The target is the ribosomal silencing factor RsfS from the PVC group.

Target sequence: MEKTDLEIIAELTAFLDDRKAENIVVLDLREHANIADYFVIATGANKPHLKALYDGLQKLFKNAGFKGFHKEGVPDSGWMIMDYQGIMVHIFEQELREFYDLEKLWKDAPRMALGGVE

Starting minibinder sequence: MIKITIDFKKIYSKYKSKREAARAAFREIRKAGEAVVKNKNVKVEVINVFEVAEKYKNKTDIYFILMVLAIMPGGDKEVAKEIKEYIKKILK

Modelled complex:
């Protein structure tokens, strides 16, 4: 059973929304970056919340059979990354999200309308 | 001390595709981070990054990779500080 990138992204955003991550944004980087096809960016309230979101995403990937995902960042850094085959999930504390501002770095990339569903 | 050197010029010259080069550089960063977590005597050095960013017009990919490096455990604190200041300038 093979899922499309959009189906995977929909599952990721639904999970993040269900677990109270804030300001979920999906960037379509396919024509704007070489490093990834999509970024899914979300804010957690604090480091324990970031860890809970991260652990939950890891479990989601394992349960769905998404093998080959990779993890970056440290628990206390305020920025955690999970990369599955060019779909990169970024979980930030608000302060670091504003500081690194990946959305501005790729301001010309299309936003996907998943944020409209809440 | 065990030193891992990530040479962006060497990586980007090895591949014909910008995607392959960017993904390879990201893979090298991940490998280095795993090595640092496993062994406190491992240090990571990154070189030729800004030259590659200008020459190959890969600024966004390379700056993202540098941002990841800045949060990597065991990274050189002075390098991480320099990377954050540089990123701050380019994101204005």
């Amino acid at each position: 059973m093979e899922k499309t990138d959009l189906e995977i992204i929909a599952e990721l955003t639904a999970f993040l929304d269900d677990r109270k991550a804030e300001n979920i944004v999906v960037l379509d980087l396919r024509e704007h970056a070489n490093i990834a096809d999509y970024f899914v960016i979300a804010t957690g309230a604090n480091k324990p919340h970031l860890k809970a979101l991260y652990d939950g995403l890891q479990k989601l990937f394992k349960n769905a059979g998404f093998k080959g995902f990779h993890k970056e960042g440290v628990p206390d850094s305020g920025w955690m990354i999970m990369d599955y085959q060019g779909i990169m999930v970024h979980i930030f504390e608000q302060e670091l999200r504003e500081f690194y501002d990946l959305e501005k770095l790729w301001k010309d990339a299309p936003r996907m309308a998943l944020g409209g569903v809440e | 001390m065990i030193k891992i050197t990530i040479d962006f010029k060497k990586i980007y010259s090895k591949y014909k595709s910008k995607r392959e080069a960017a993904r390879a550089a990201f893979r090298e960063i991940r490998k280095a981070g795993e090595a640092v977590v496993k062994n406190k005597n491992v240090k990571v050095e990154v070189i030729n990054v800004f030259e590659v960013a200008e020459k190959y017009k890969n600024k966004t990919d390379i700056y993202f990779i540098l941002m990841v490096l800045a949060i990597m455990p065991g990274g050189d604190k002075e390098v991480a500080k320099e990377i954050k200041e540089y990123i701050k300038k380019i994101l204005k």

All structures and outcomes here are predictions from a structural model, plausible but untested by experiment.

## Variant 1: positions 19 and 71

What happens when the binder takes R to E at position 19, in helix 2, and I to V at position 71, in helix 4? It is predicted to bind worse, so the starting design remains the reference, the best design so far. There, binder R19 forms a salt bridge with target D37, and binder I71 rests against target W79. Glutamate might repel D37, but the variant cannot be placed reliably, and neither mutation can be blamed alone.

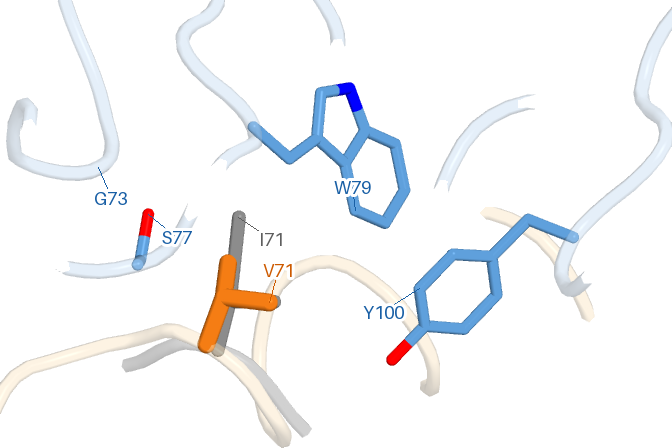
I to V at position 71 near target W79 and Y100, with the old side chain gray, the new one orange and target residues blue. Each close-up shows one of several predicted models, with close polar atoms joined by dashes; the text goes by what most predictions agree on, which may be fewer bonds.

## Variant 2: position 71

What if the side chain goes entirely, with I to G at position 71? This is predicted to stabilize the complex and becomes the reference. Binder G71 gives up the contact with target W79 but hydrogen-bonds through its backbone to target Y100, while binder V68 now meets W79. Removing bulk probably lets helix 4 settle closer to these aromatic rings.

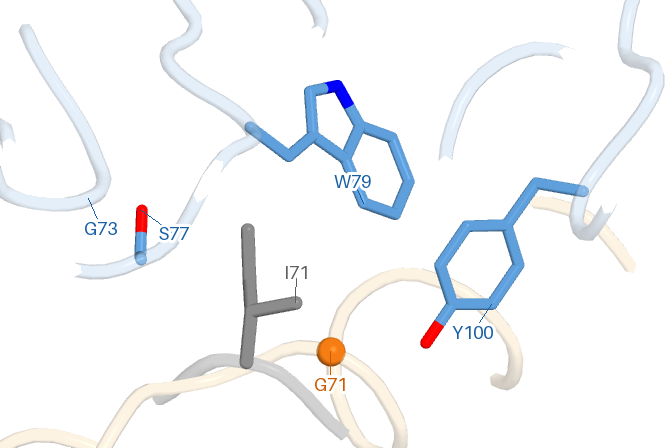
I to G at position 71, beside target W79 and Y100.

## Variant 3: position 71

Is there room for G to A at position 71? The mutation is predicted to be tolerated, with no clear gain, so glycine stays. The backbone hydrogen bond gives way to packing against target W79 and Y100, apparently an even trade. Small size may matter more here than that particular bond.

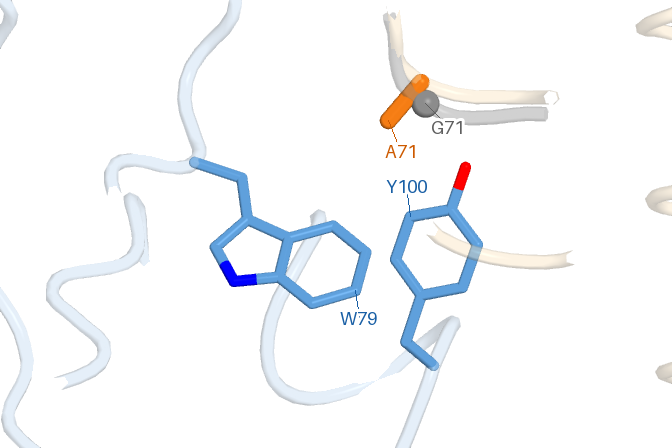
G to A at position 71, beside target W79 and Y100.

## Variant 4: position 23

How does R to K at position 23, in helix 2, fare? It is predicted to be very damaging. Lysine keeps the salt bridge with target D83 but loses both the packing against target I35 and the hydrogen bond to its backbone. Charge alone seems insufficient: arginine's longer reach and broad tip can engage both residues at once.

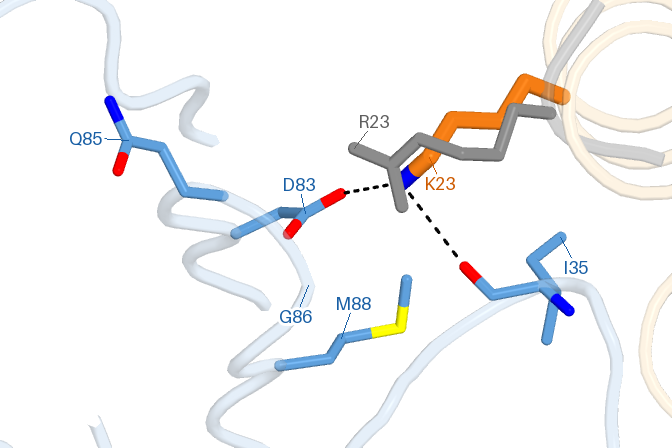
R to K at position 23, with target I35, D83 and M88.

## Variant 5: position 60

Does T to I at position 60, in a binder loop, make a difference? Predicted binding is about the same, and the reference stands. Isoleucine still lies against target L105 and W106 but lacks threonine's hydrogen bond to W106, and binder M67 loses touch with target W79. Added nonpolar surface may offset these losses, or they may matter little.

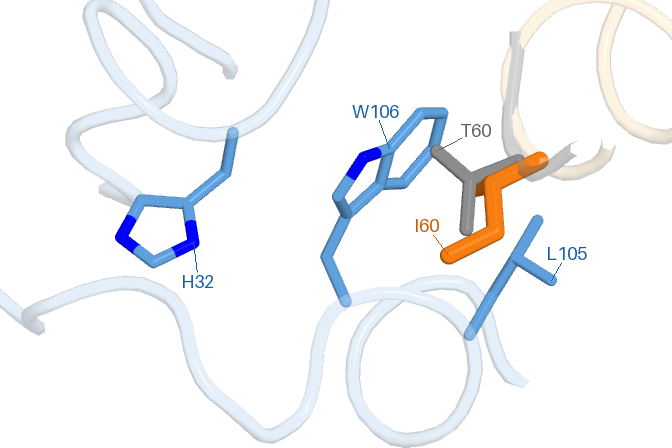
T to I at position 60, near target H32, L105 and W106.

## Variant 6: position 58

What follows from N to L at position 58, in helix 3? The mutation is computed to be unfavorable. Asparagine only grazes target H32, A33 and N34, and leucine just brushes N34. Binder M67 again leaves target W79, but that was tolerated in the previous variant, so the contacts do not explain this result.

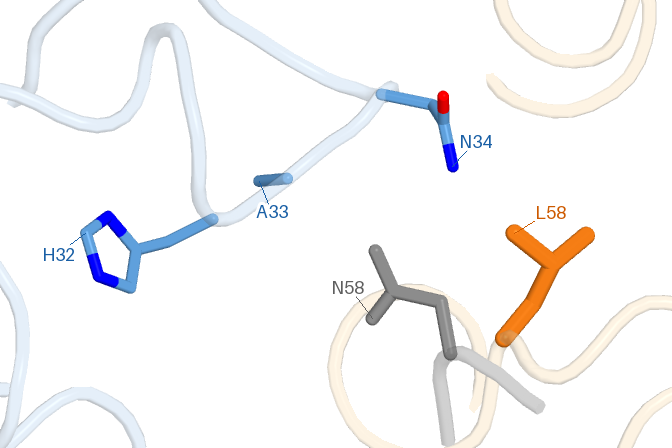
N to L at position 58, near target H32, A33 and N34.

## Variant 7: position 64

How does helix 4 respond to F to M at position 64? The variant is expected to be a weaker binder. Phenylalanine fills a largely hydrophobic pocket of target I35, F39, W79, M88, H90, L102 and W106. Methionine keeps F39, L102 and W106 and adds L105, but misses the rest. Contacts also shift elsewhere, though the likely cause is that a flexible chain fills this pocket less well than a ring.

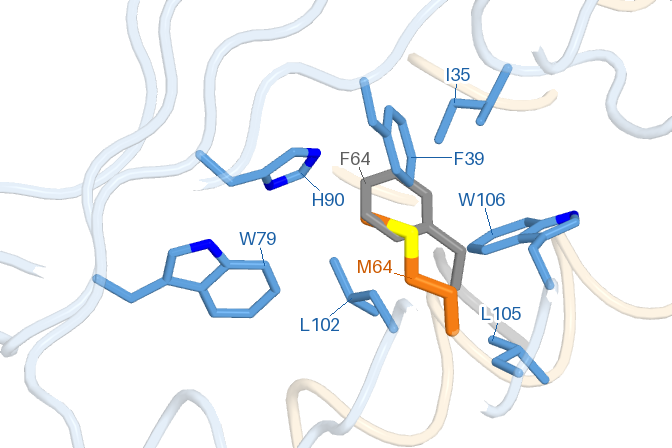
F to M at position 64, among target I35, F39, W79, H90, L102, L105 and W106.

## Variant 8: positions 60 and 64

What about T to F at position 60 together with F to S at position 64? The pair is predicted to destabilize the complex greatly, and no reliable binding arrangement emerges. Small, polar serine would presumably leave the target's pocket empty, although its effect cannot be separated from that of the new ring in the binder's loop.

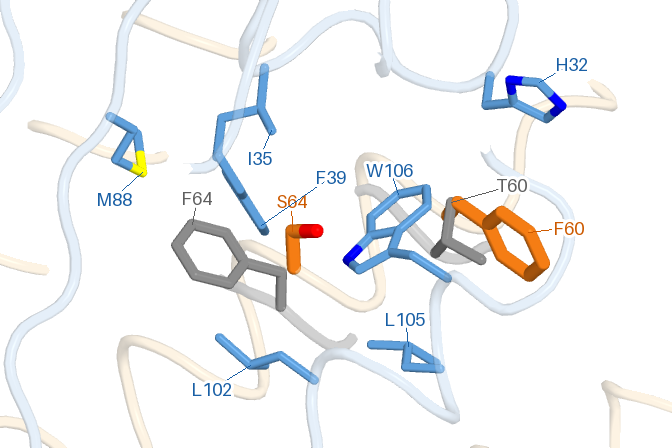
F to S at position 64 and T to F at position 60, with target I35, F39, L105 and W106.

## Variant 9: position 18

What does K to A at position 18, in helix 2, do? The design is predicted to bind worse. Lysine leans on target N34, whereas alanine makes no lasting contact, and binder F26 also loses target E72. Reaching this target loop seems to require a longer side chain.

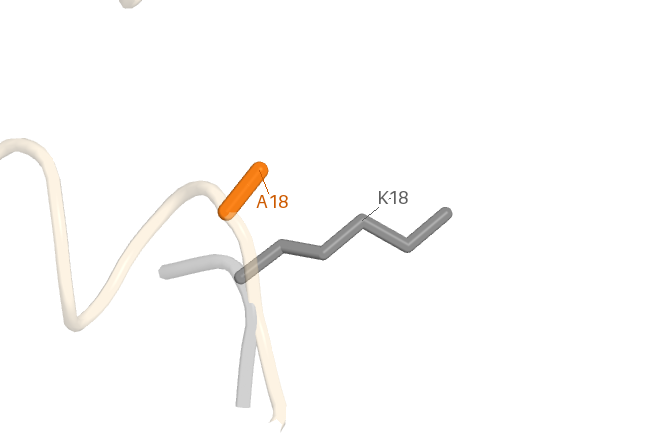
K to A at position 18, with the old binder superimposed on the new pose and no target residue near enough to draw.

## Variant 10: positions 19 and 60

How do R to H at position 19 and T to Y at position 60 fare together? They are computed to be unfavorable. Histidine hydrogen-bonds to the backbone of target N34 but loses the salt bridge with target D37. Tyrosine still contacts target L105 and W106, without threonine's hydrogen bond. Since isoleucine also did without that bond, the lost charge pair is the likelier cause, though it is not tested alone.

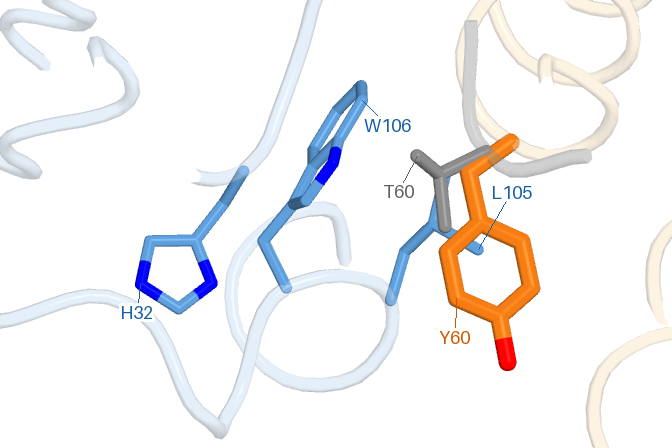
T to Y at position 60, near target H32, L105 and W106.

## Variant 11: positions 18 and 65

What comes of K to L at position 18 with I to L at position 65, in helix 4? The combination is predicted to be advantageous, and both mutations join G71 in the reference. The partners are unchanged: binder L18 meets target N34, and binder L65 meets target I35. Leucine may fit more snugly at either site, but the contacts do not reveal which mutation helps.

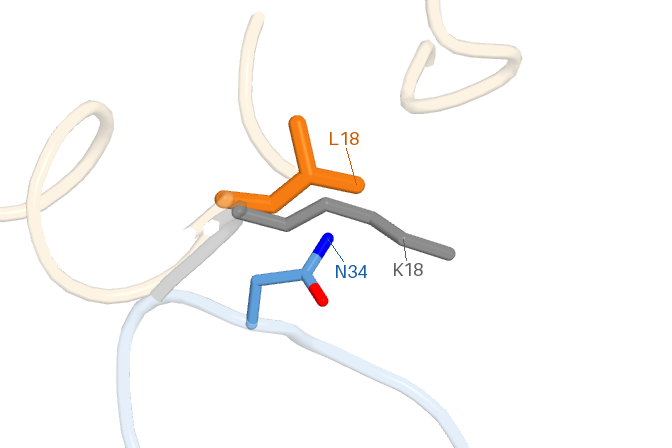
K to L at position 18, beside target N34.

## Variant 12: positions 26 and 64

Can the binder take F to N at position 26, in helix 2, along with F to Q at position 64? This variant is expected to be a far weaker binder, and its placement on the target is uncertain. In the reference, binder F26 covers target I35, E72, I81 and M88, while binder F64 fills the neighboring pocket. Polar amides are probably poor substitutes on such largely nonpolar surfaces.

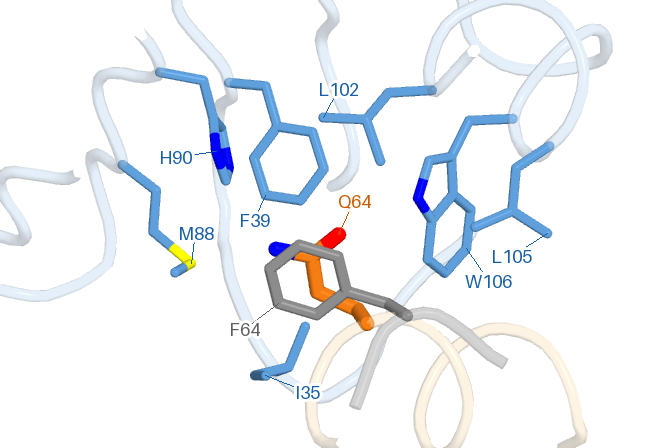
F to Q at position 64, among target I35, F39, M88, L102 and W106.

## Variant 13: position 30

What is the effect of R to V at position 30, in helix 2? It is computed to be neutral, and the reference keeps arginine. Valine loses the salt bridge with target E72 but still touches that residue. This charge pair seems to add little, perhaps because water competes for both partners.

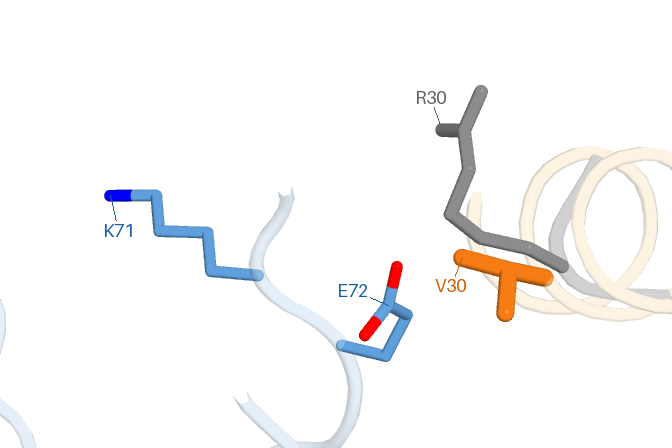
R to V at position 30, beside target K71 and E72.

## Variant 14: position 26

And F to N at position 26 by itself? It is predicted to destabilize the complex. Asparagine retains target I35 but no longer reaches E72, I81 or M88, which suggests that the ring's breadth matters. The predicted loss is smaller than when binder F64 changes too, so both rings appear to contribute.

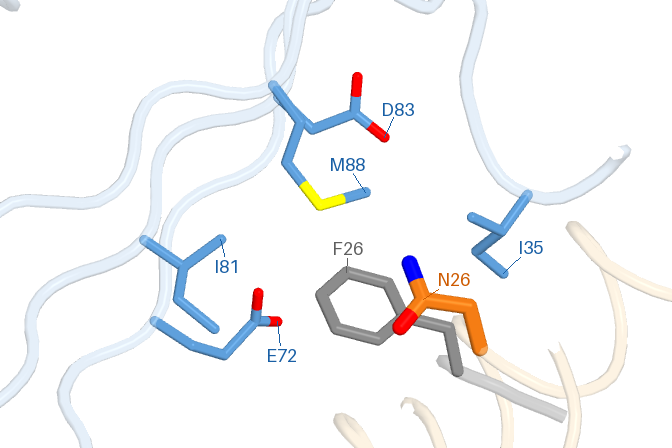
F to N at position 26, with target I35, E72, I81 and M88.

## Variant 15: positions 23 and 61

Where do R to W at position 23 and D to T at position 61, in helix 4, lead? The design is predicted to bind much worse. Tryptophan keeps the hydrogen bond to target I35 and packs more widely, but cannot form the salt bridge with target D83. Binder D61 packs against and hydrogen-bonds to target N34 and I35, whereas threonine keeps only a bond to the N34 backbone. Binder F26 and L65 also lose target I35, so either mutation may be disturbing the fit around this loop.

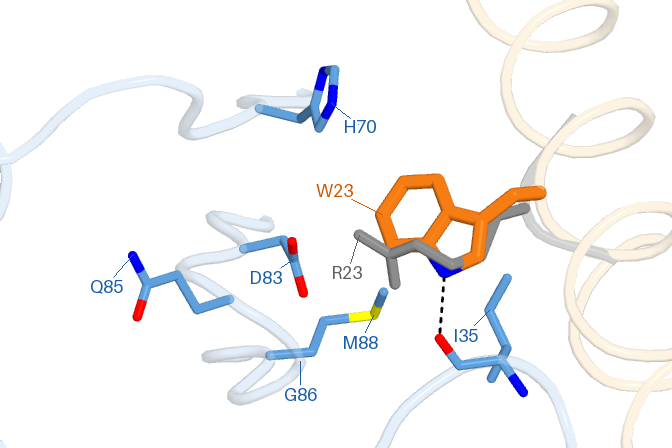
R to W at position 23, with target I35, H70, D83 and M88.

## Variant 16: positions 19 and 26

What if R to K at position 19 accompanies F to V at position 26? The pair is computed to be strongly unfavorable. Lysine preserves the salt bridge with target D37 but leaves target N34, and valine reaches only target I35. Binder R23 and R30 also lose their salt bridges with target D83 and E72. The ring may help position those neighbors, though the lysine could share the blame.

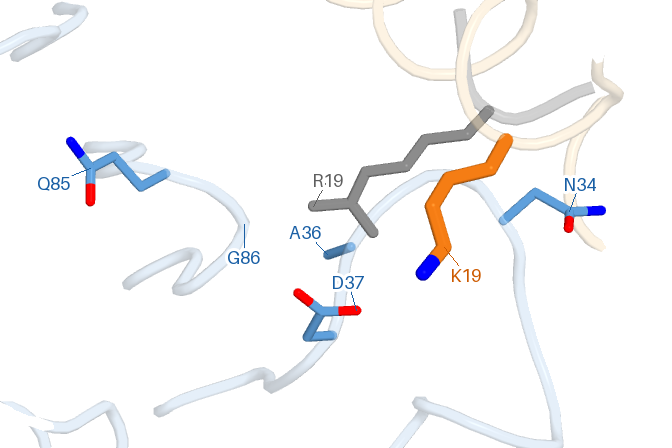
R to K at position 19, near target N34, A36 and D37.

## Variant 17: positions 60 and 63

How does T to R at position 60 combine with Y to D at position 63, in helix 4? Together they are predicted to stabilize the complex, and both enter the reference. Arginine stays against target L105 and W106 and hydrogen-bonds to the L105 backbone instead of to W106. Aspartate, like tyrosine, touches L105. In helix 5, binder I87 gains target Y100 and binder L91 gains a backbone hydrogen bond to target K104, while some contacts with target F99 disappear. The binder may sit better along this stretch, but neither mutation can be credited alone.

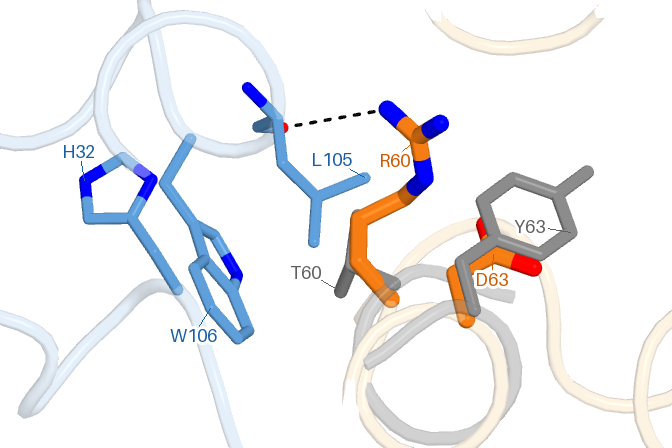
T to R at position 60 and Y to D at position 63, near target H32, L105 and W106.

## What the target wants

This last variant is the best overall. It carries L18, R60, D63, L65 and G71, and is predicted to bind far better than the starting design.

Final sequence: MIKITIDFKKIYSKYKSLREAARAAFREIRKAGEAVVKNKNVKVEVINVFEVAEKYKNKRDIDFLLMVLAGMPGGDKEVAKEIKEYIKKILK

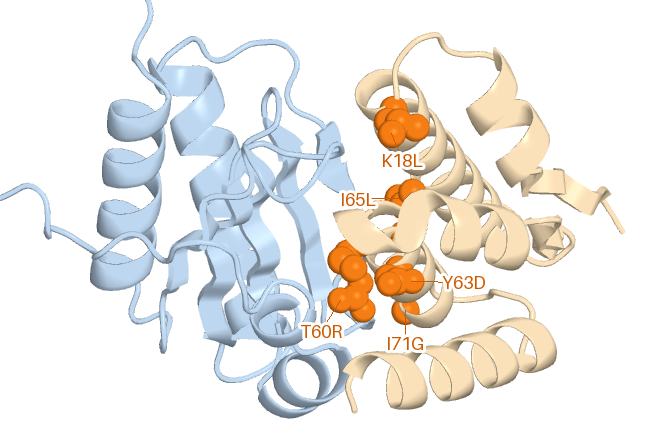
The final complex, with the target pale blue, the binder pale orange and side chains that differ from the start as orange spheres.

The predictions favor a binder built around two aromatic rings: F64 in the pocket lined by target F39, W79, L102 and W106, and F26 over target I35, I81 and M88. Around them, they favor specific polar contacts, with binder R23 linking target D83 to the I35 backbone. Binder R19, facing target D37, and binder D61, holding target N34 and I35, also appear worth keeping, though they are changed only in pairs.

Binder position 71 does best with glycine or alanine beside target W79 and Y100, and position 18 with a side chain long enough to reach target N34. Binder L18 with L65, and R60 with D63, are favored as pairs, while position 30 tolerates valine and position 60 isoleucine. The predictions argue against smaller or polar replacements for the two rings, lysine at 23, alanine at 18, leucine at 58 and bulk at 71.